The target is a bacterial peptidase.

Target sequence: MIISFKHKGIEQFFETGSKKGIQADHASKLARLLDRLDSSTSPKDMDLPAYRLHTLKGREKGRWSVWVNGNWRLTFEFEGENVILVDYEDYH

Starting binder sequence: MSREDRRRRAERVEPYVEVLRELRREGRLKGLGMFSMVAALRQRVPGASEEEAAAAVREFRKRYMRQ

Backbone model:
Amino acid sequence: MIISFKHKGIEQFFETGSKKGIQADHASKLARLLDRLDSSTSPKDMDLPAYRLHTLKGREKGRWSVWVNGNWRLTFEFEGENVILVDYEDYH
Amino acid sequence: MSREDRRRRAERVEPYVEVLRELRREGRLKGLGMFSMVAALRQRVPGASEEEAAAAVREFRKRYMRQ
């Protein structure tokens, strides 16, 4: 279950459906990604080819990334079976 | 938004929170994330708006799914 966010816009979208803090054309993909992430208990539940699941390195070691659209990523950590520090990042 | 307005909103969603409890007892919420729970509620109660359903799911998660 998702229990915390780093990005306020994606948090607001998840909790209320408001698109004000996200790119509106990402909303359908973000809803699908967040929905699956919220029902996930481990990183393997996000391991679908279209998602391009991979681990991050360096300062972000222990975090995971999935592809949203273009250069945009959804990043997160697992704390037990819960998901924490969900972020929505533009990787230019 | 006043404290009274927040109470009135909580009271408006209470019937929908009860529907979510029924869906949970039926096993229909198992493995669903936030957006799928909203969809399941609206399928059971077509008259619920997206905003009402989202508010009810948020309240349900707060009461029954957080430690």

All structures and binding effects described here are computed predictions, not experimental measurements.

Q: The first mutant carries G33E and R61Y. Binder G33 grazes target D35, D38 and S39, while binder R61 lies against target M1 and F14, hydrogen-bonds to the I2 backbone and forms a salt bridge with D38. What is the predicted consequence for binding?

A: Decline, and a large one, with no reliable bound arrangement. Tyrosine cannot keep the salt bridge, and glutamate may repel the target's aspartates. The starting binder remains the parent, the best design so far, on which each mutant is built.

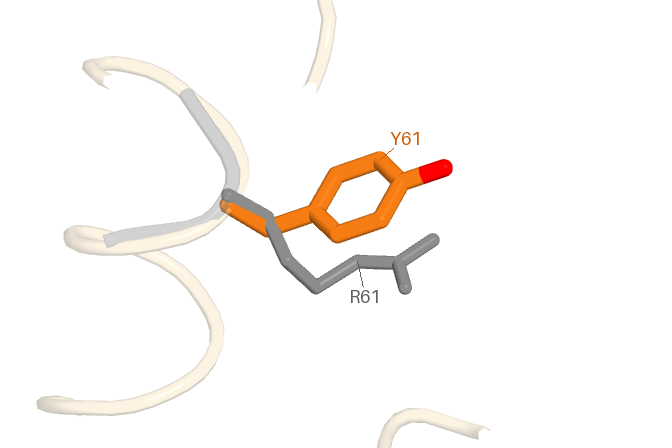
R61Y is shown with the old binder laid onto the new pose, the old side chain gray and the new orange; target residues, blue in close-ups, are too distant to draw here. Here and below, any dashes link polar atoms that lie close in one sampled model; the text counts only contacts that most of the models share.

Q: Binder E51, in helix 3, has no lasting target contact, and binder loop residue R66 only brushes target M1 and I3. Are E51A and R66M predicted to favour binding or disfavour it?

A: They favour it strongly, and both pass into the parent. Binder M66 settles against target M1, while A51 still makes no steady contact. Pairing nonpolar methionines plausibly helps, though neither mutation is tested alone.

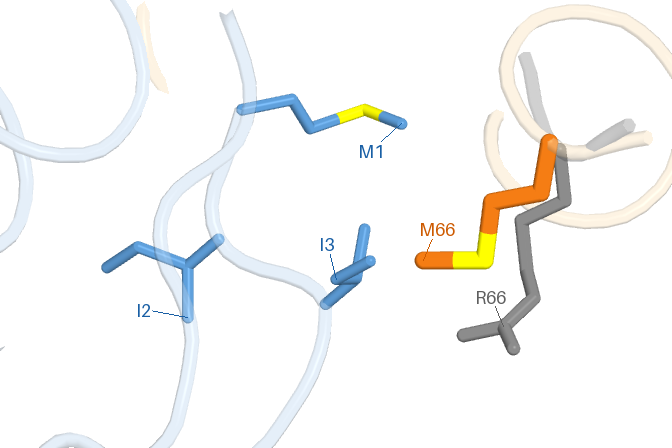
R66M is shown with target M1, I2 and I3.

Q: Binder L32 skims target S39. Binder F35, in helix 2, nestles among target F13, F14, A31, L34 and D35. With L32Y and F35Y, how would the binder be expected to fare against the parent?

A: Likely far worse, with no trustworthy placement on the target. The mostly nonpolar pocket may leave tyrosine's hydroxyl without a partner, although the bulkier loop could also be responsible.

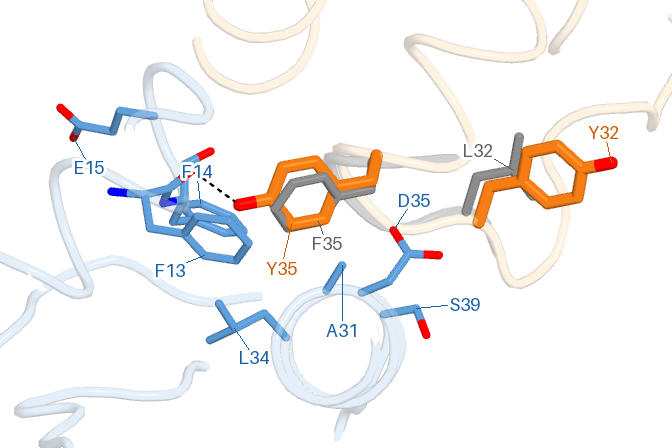
F35Y and L32Y are shown with target F13, F14, E15, A31, L34, D35 and S39.

Q: G33R changes the binder glycine beside target D35, D38 and S39, and R61L replaces the arginine reaching target M1, I2, F14 and D38. Predicted gain, loss or no change?

A: A heavy loss, leaving the binder's position uncertain. Leucine can supply neither the salt bridge nor the side-chain hydrogen bond, and arginine may be too large for the loop despite its complementary charge.

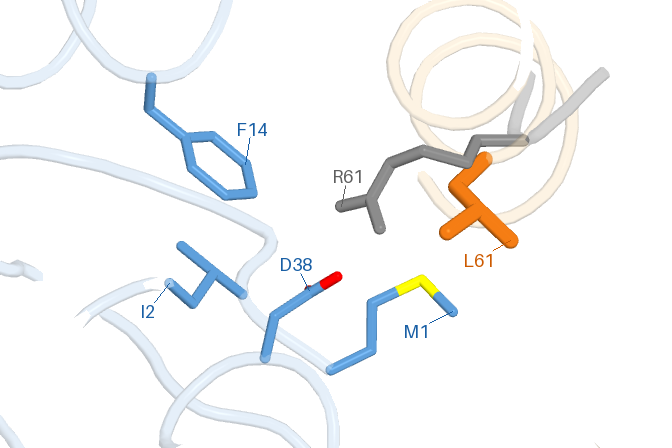
R61L is shown with target M1, I2, F14 and D38.

Q: Binder F35 fills the pocket by target F13 and F14, and binder A54 just reaches target E15. If the F35L and A54V mutant were made, would it lose grip?

A: Yes, its predicted grip would loosen greatly, and no dependable complex emerges. Leucine may fill the pocket less fully than a flat ring, and beta-branched valine tends to suit helices poorly.

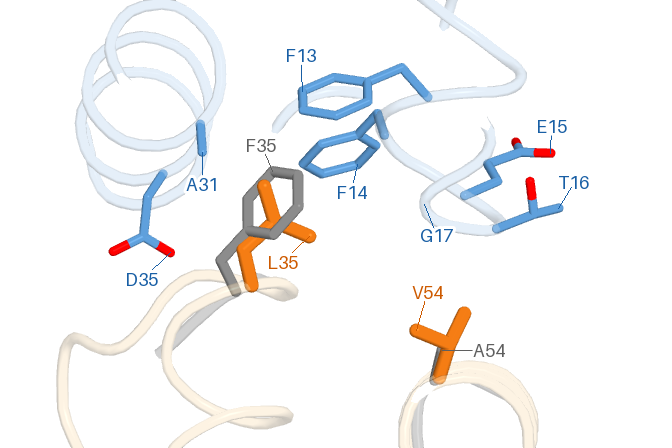
F35L and A54V are shown with target F13 through G17, A31 and D35.

Q: Binder L32 lightly touches target S39, as does G33, which also skirts target D35 and D38. What verdict describes the predicted effect of L32V with G33S?

A: Decline, a steep one, with no clear docking position. The loop may need glycine's small size or backbone freedom, but the valine's effect cannot be separated.

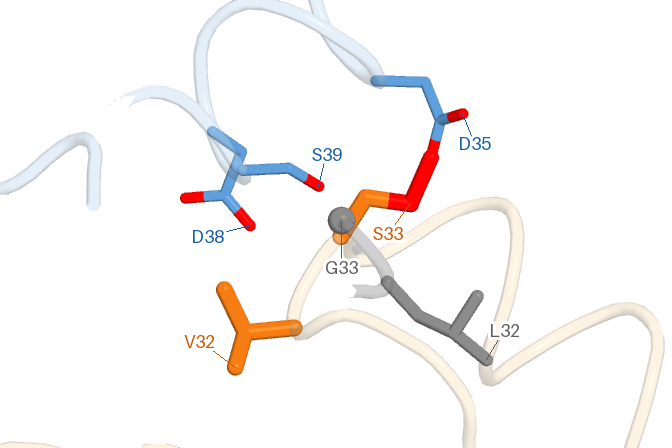
G33S and L32V are shown with target D35, D38 and S39.

Q: Binder A53 sits in helix 3 without a persistent target contact. Does A53V favour or disfavour modelled binding?

A: It disfavours it. Valine makes no steady contact either, so the contacts do not explain the result.

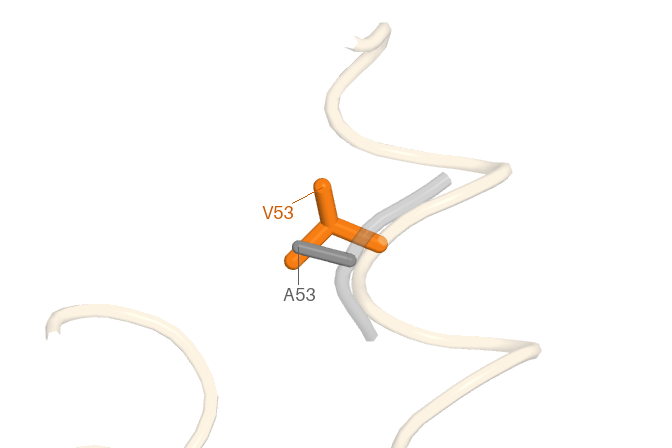
A53V is shown, with no target residue near enough to draw.

Q: Binder M65 and M66 both rest on target M1. Were the binder to carry M65F and M66D, how would its predicted binding compare with the parent's?

A: Likely much worse, and its placement becomes unreliable. Aspartate puts charge into a nonpolar contact, and a rigid ring may fit less readily than flexible methionine. Either could account for the drop.

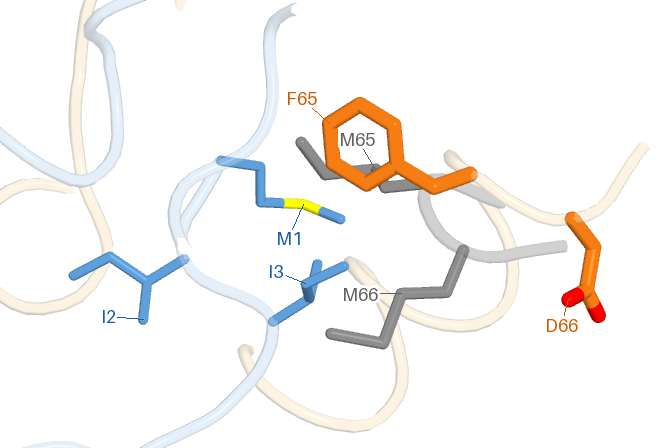
M65F and M66D are shown with target M1, I2 and I3.

Q: Binder M34, in helix 2, leans on target F14 and E15 while its backbone hydrogen-bonds to target D35 and D38. Gain, loss or no change from M34W?

A: A large predicted loss, without a credible bound structure. Tryptophan is probably too bulky where the backbone must approach the target so closely.

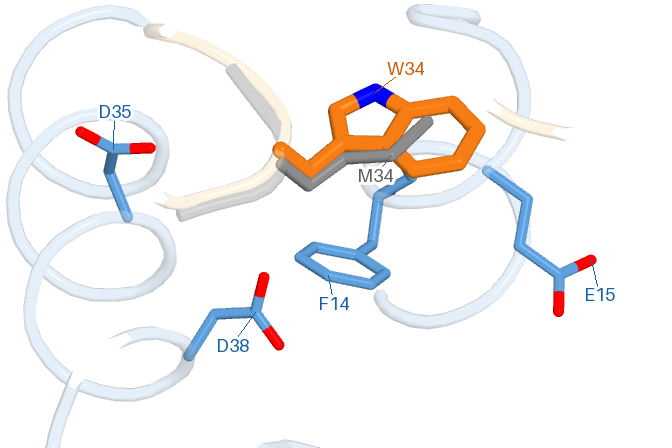
M34W is shown with target F14, E15, D35 and D38.

Q: Binder F35 occupies the nonpolar pocket, and binder R58 lies along target E15, hydrogen-bonding to its backbone. Would a mutant with F35Y and R58Y lose grip?

A: Yes, its computed grip would loosen sharply, with no settled position. Both mutants containing F35Y fare badly, suggesting that the hydroxyl is unwelcome, though each carries another mutation.

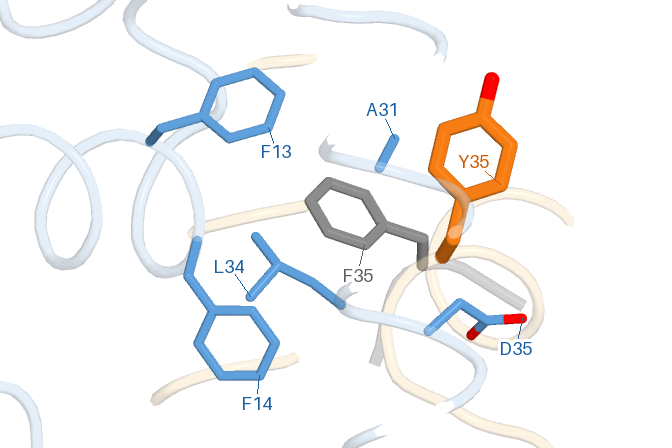
F35Y is shown with target F13, F14, A31, L34 and D35.

Q: Binder A54, in helix 3, makes only glancing contact with target E15. What is A54M predicted to do for binding?

A: Improvement. Methionine extends onto target T16 and G17, and its long, helix-friendly side chain probably covers surface that alanine cannot reach. A54M joins E51A and R66M in the parent.

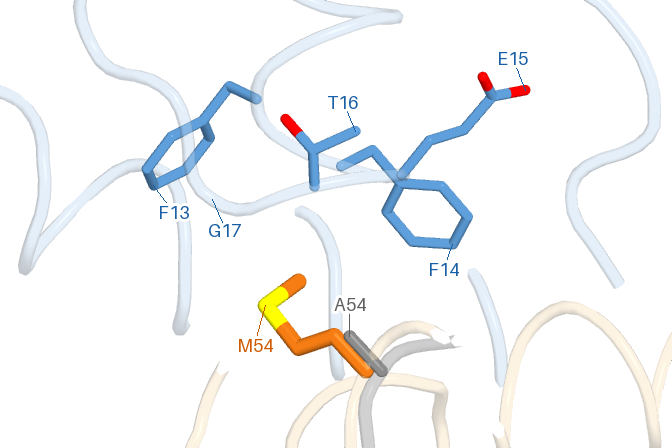
A54M is shown with target F13 through G17.

Q: Binder F35 sits among target F13, F14, A31, L34 and D35, and binder R58 rests against target E15. Do F35R and R58Y favour binding or disfavour it?

A: They strongly disfavour predicted binding, and no convincing complex forms. Burying a charge in the nonpolar pocket is probably costly, though R58Y may contribute.

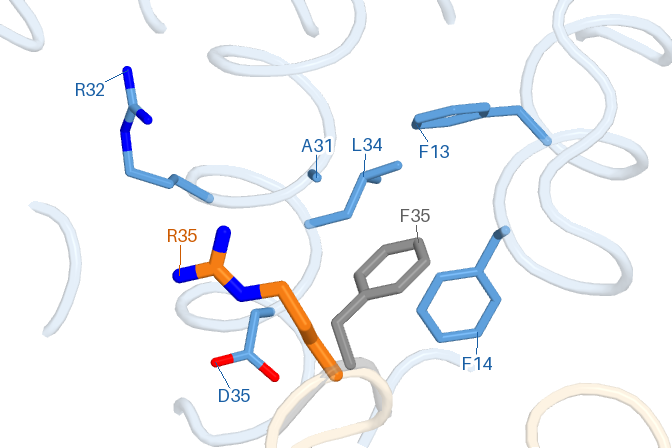
F35R is shown with target F13, F14, A31, R32, L34 and D35.

Q: F35S replaces the binder's pocket-filling ring, and R61Q replaces the arginine paired with target D38. How would this mutant be expected to fare relative to the parent?

A: Likely far worse, with its location on the target unresolved. Serine would leave the pocket largely empty, and neutral glutamine cannot form a salt bridge, so both anchors may weaken.

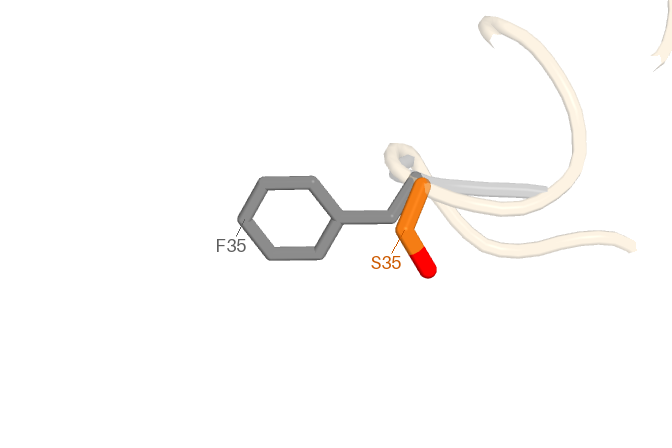
F35S is shown with the old binder laid onto the new pose and no target residue near enough to draw.

Q: Binder G33 lies in the loop before helix 2, just touching target D35, D38 and S39. Gain, loss or no change from G33Y alone?

A: A severe predicted loss, with no reliable fit. Glutamate, arginine and serine here also appear in much poorer mutants, which suggests a need for glycine's compactness or flexibility.

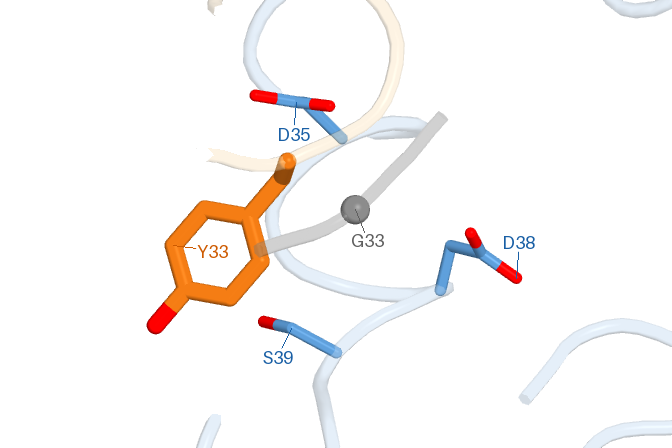
G33Y is shown with target D35, D38 and S39.

Q: Binder P15, in helix 1, has no stable target contact. In the current parent, M34 touches target F14 and bonds through its backbone to target D35 and D38. Would P15R with M34A cost the binder grip?

A: No, its predicted grip would tighten, and both mutations enter the parent. Binder A34 keeps those same contacts, while R15 gains no steady ones, so the contacts do not explain the gain. Alanine may ease the close approach, or removing proline may steady helix 1.

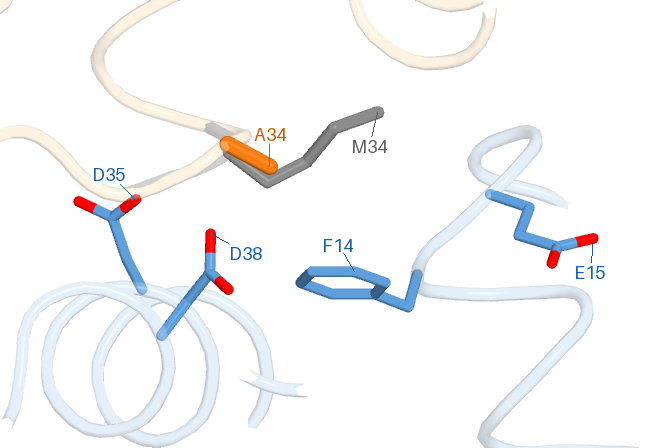
M34A is shown with target F14, E15, D35 and D38.

Q: Binder loop residue G31 grazes target S39, and binder F35 spans the pocket from target F13 to D35. What word sums up the predicted effect of G31N with F35I?

A: Decline, by a wide margin. Binder N31 still grazes S39. Binder I35 keeps target A31 and D35, including the backbone hydrogen bond, but loses F13, F14 and L34, and binder R58 comes away from target E15. Isoleucine seems too short for the pocket, though G31N may share the blame.

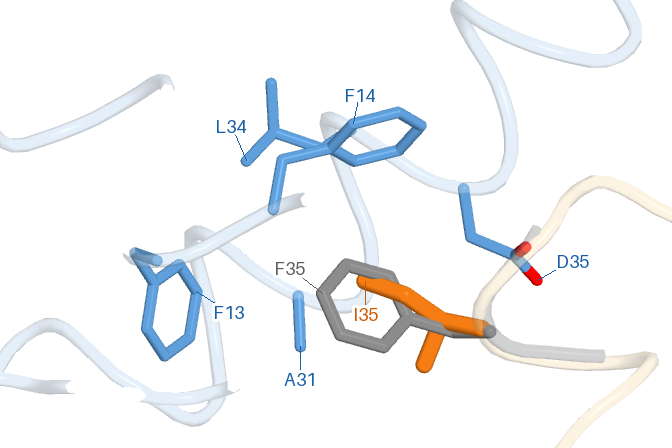
F35I is shown with target F13, F14, A31, L34 and D35.

Q: Binder A34 meets target F14 and makes backbone bonds to D35 and D38, while binder M54 covers target T16 and G17. Do A34N and M54S favour or disfavour computed binding?

A: They disfavour it greatly. Binder N34 adds a hydrogen bond to the target F14 backbone, and binder R58 gains a salt bridge with target E15. However, binder S54 reaches only target T16, and the binder's F35 no longer presses against target D35. The new polar contacts apparently cannot repay the lost packing.

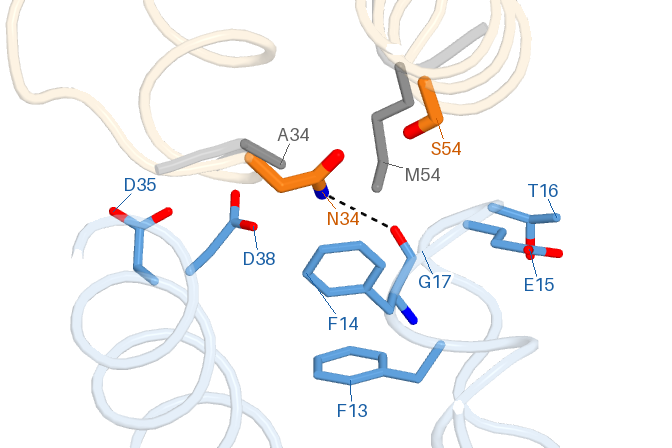
A34N and M54S are shown with target F13 through G17, D35 and D38.

Q: Binder S36 hydrogen-bonds to target D35 through both backbone and side chain, and binder R58 lies against target E15. With S36Y and R58N, how would the binder be expected to compare with the parent?

A: Likely far worse. Binder Y36 rests on D35 and keeps the backbone bond, but the side-chain bond disappears. Binder N58 still touches E15 and bonds to its backbone, and binder M66 picks up target I3. Losing serine's bond may outweigh these additions, though neither mutation is isolated.

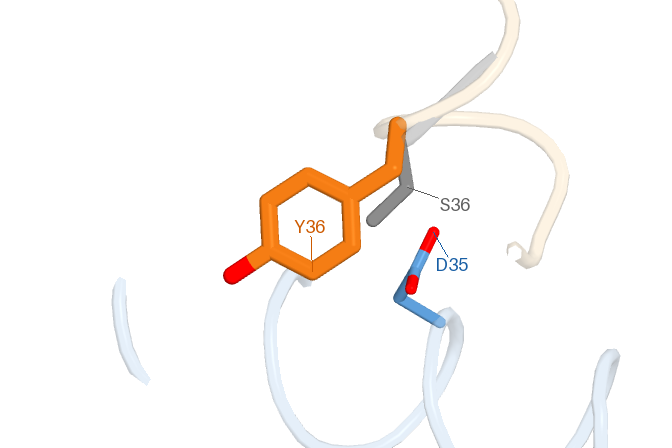
S36Y is shown with target D35.

The best design overall carries P15R, M34A, E51A, A54M and R66M. It is predicted to bind far better than the start, with a confidently modelled interface.

Final binder sequence: MSREDRRRRAERVERYVEVLRELRREGRLKGLGAFSMVAALRQRVPGASEAEAMAAVREFRKRYMMQ

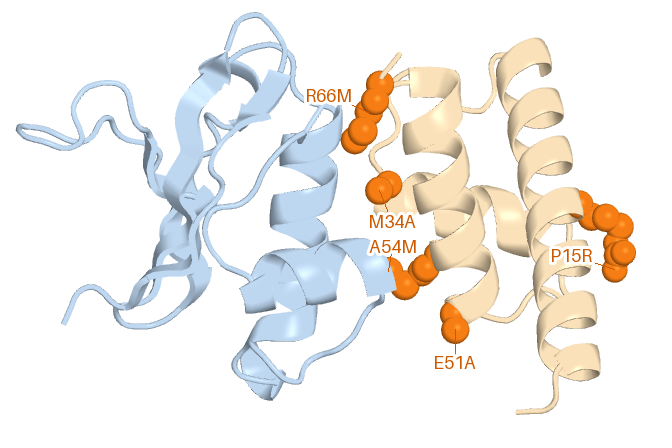
The whole final complex is shown with the target pale blue, the binder pale orange and side chains that differ from the start as orange spheres.

The predictions favour a binder whose helix 2 sits close against target D35 and D38, held by backbone hydrogen bonds. In this region they prefer glycine at binder position 33, a compact alanine at 34, and serine at 36 to hydrogen-bond with target D35. Position 35 calls for phenylalanine, filling the pocket lined by target F13, F14, A31 and L34.

Along helix 3 and the following loop, they favour methionine at binder position 54 over target T16 and G17, arginine at 58 beside target E15, arginine at 61 linking the target I2 backbone with D38, and methionines at 65 and 66 against target M1.

The clearest things to avoid are bulky rings at binder positions 33 and 34 and valine at 53. Paired mutations also argue, less directly, against replacing binder F35, S36, R58 or R61, placing charge at 66, or trading nonpolar packing for extra polar contacts.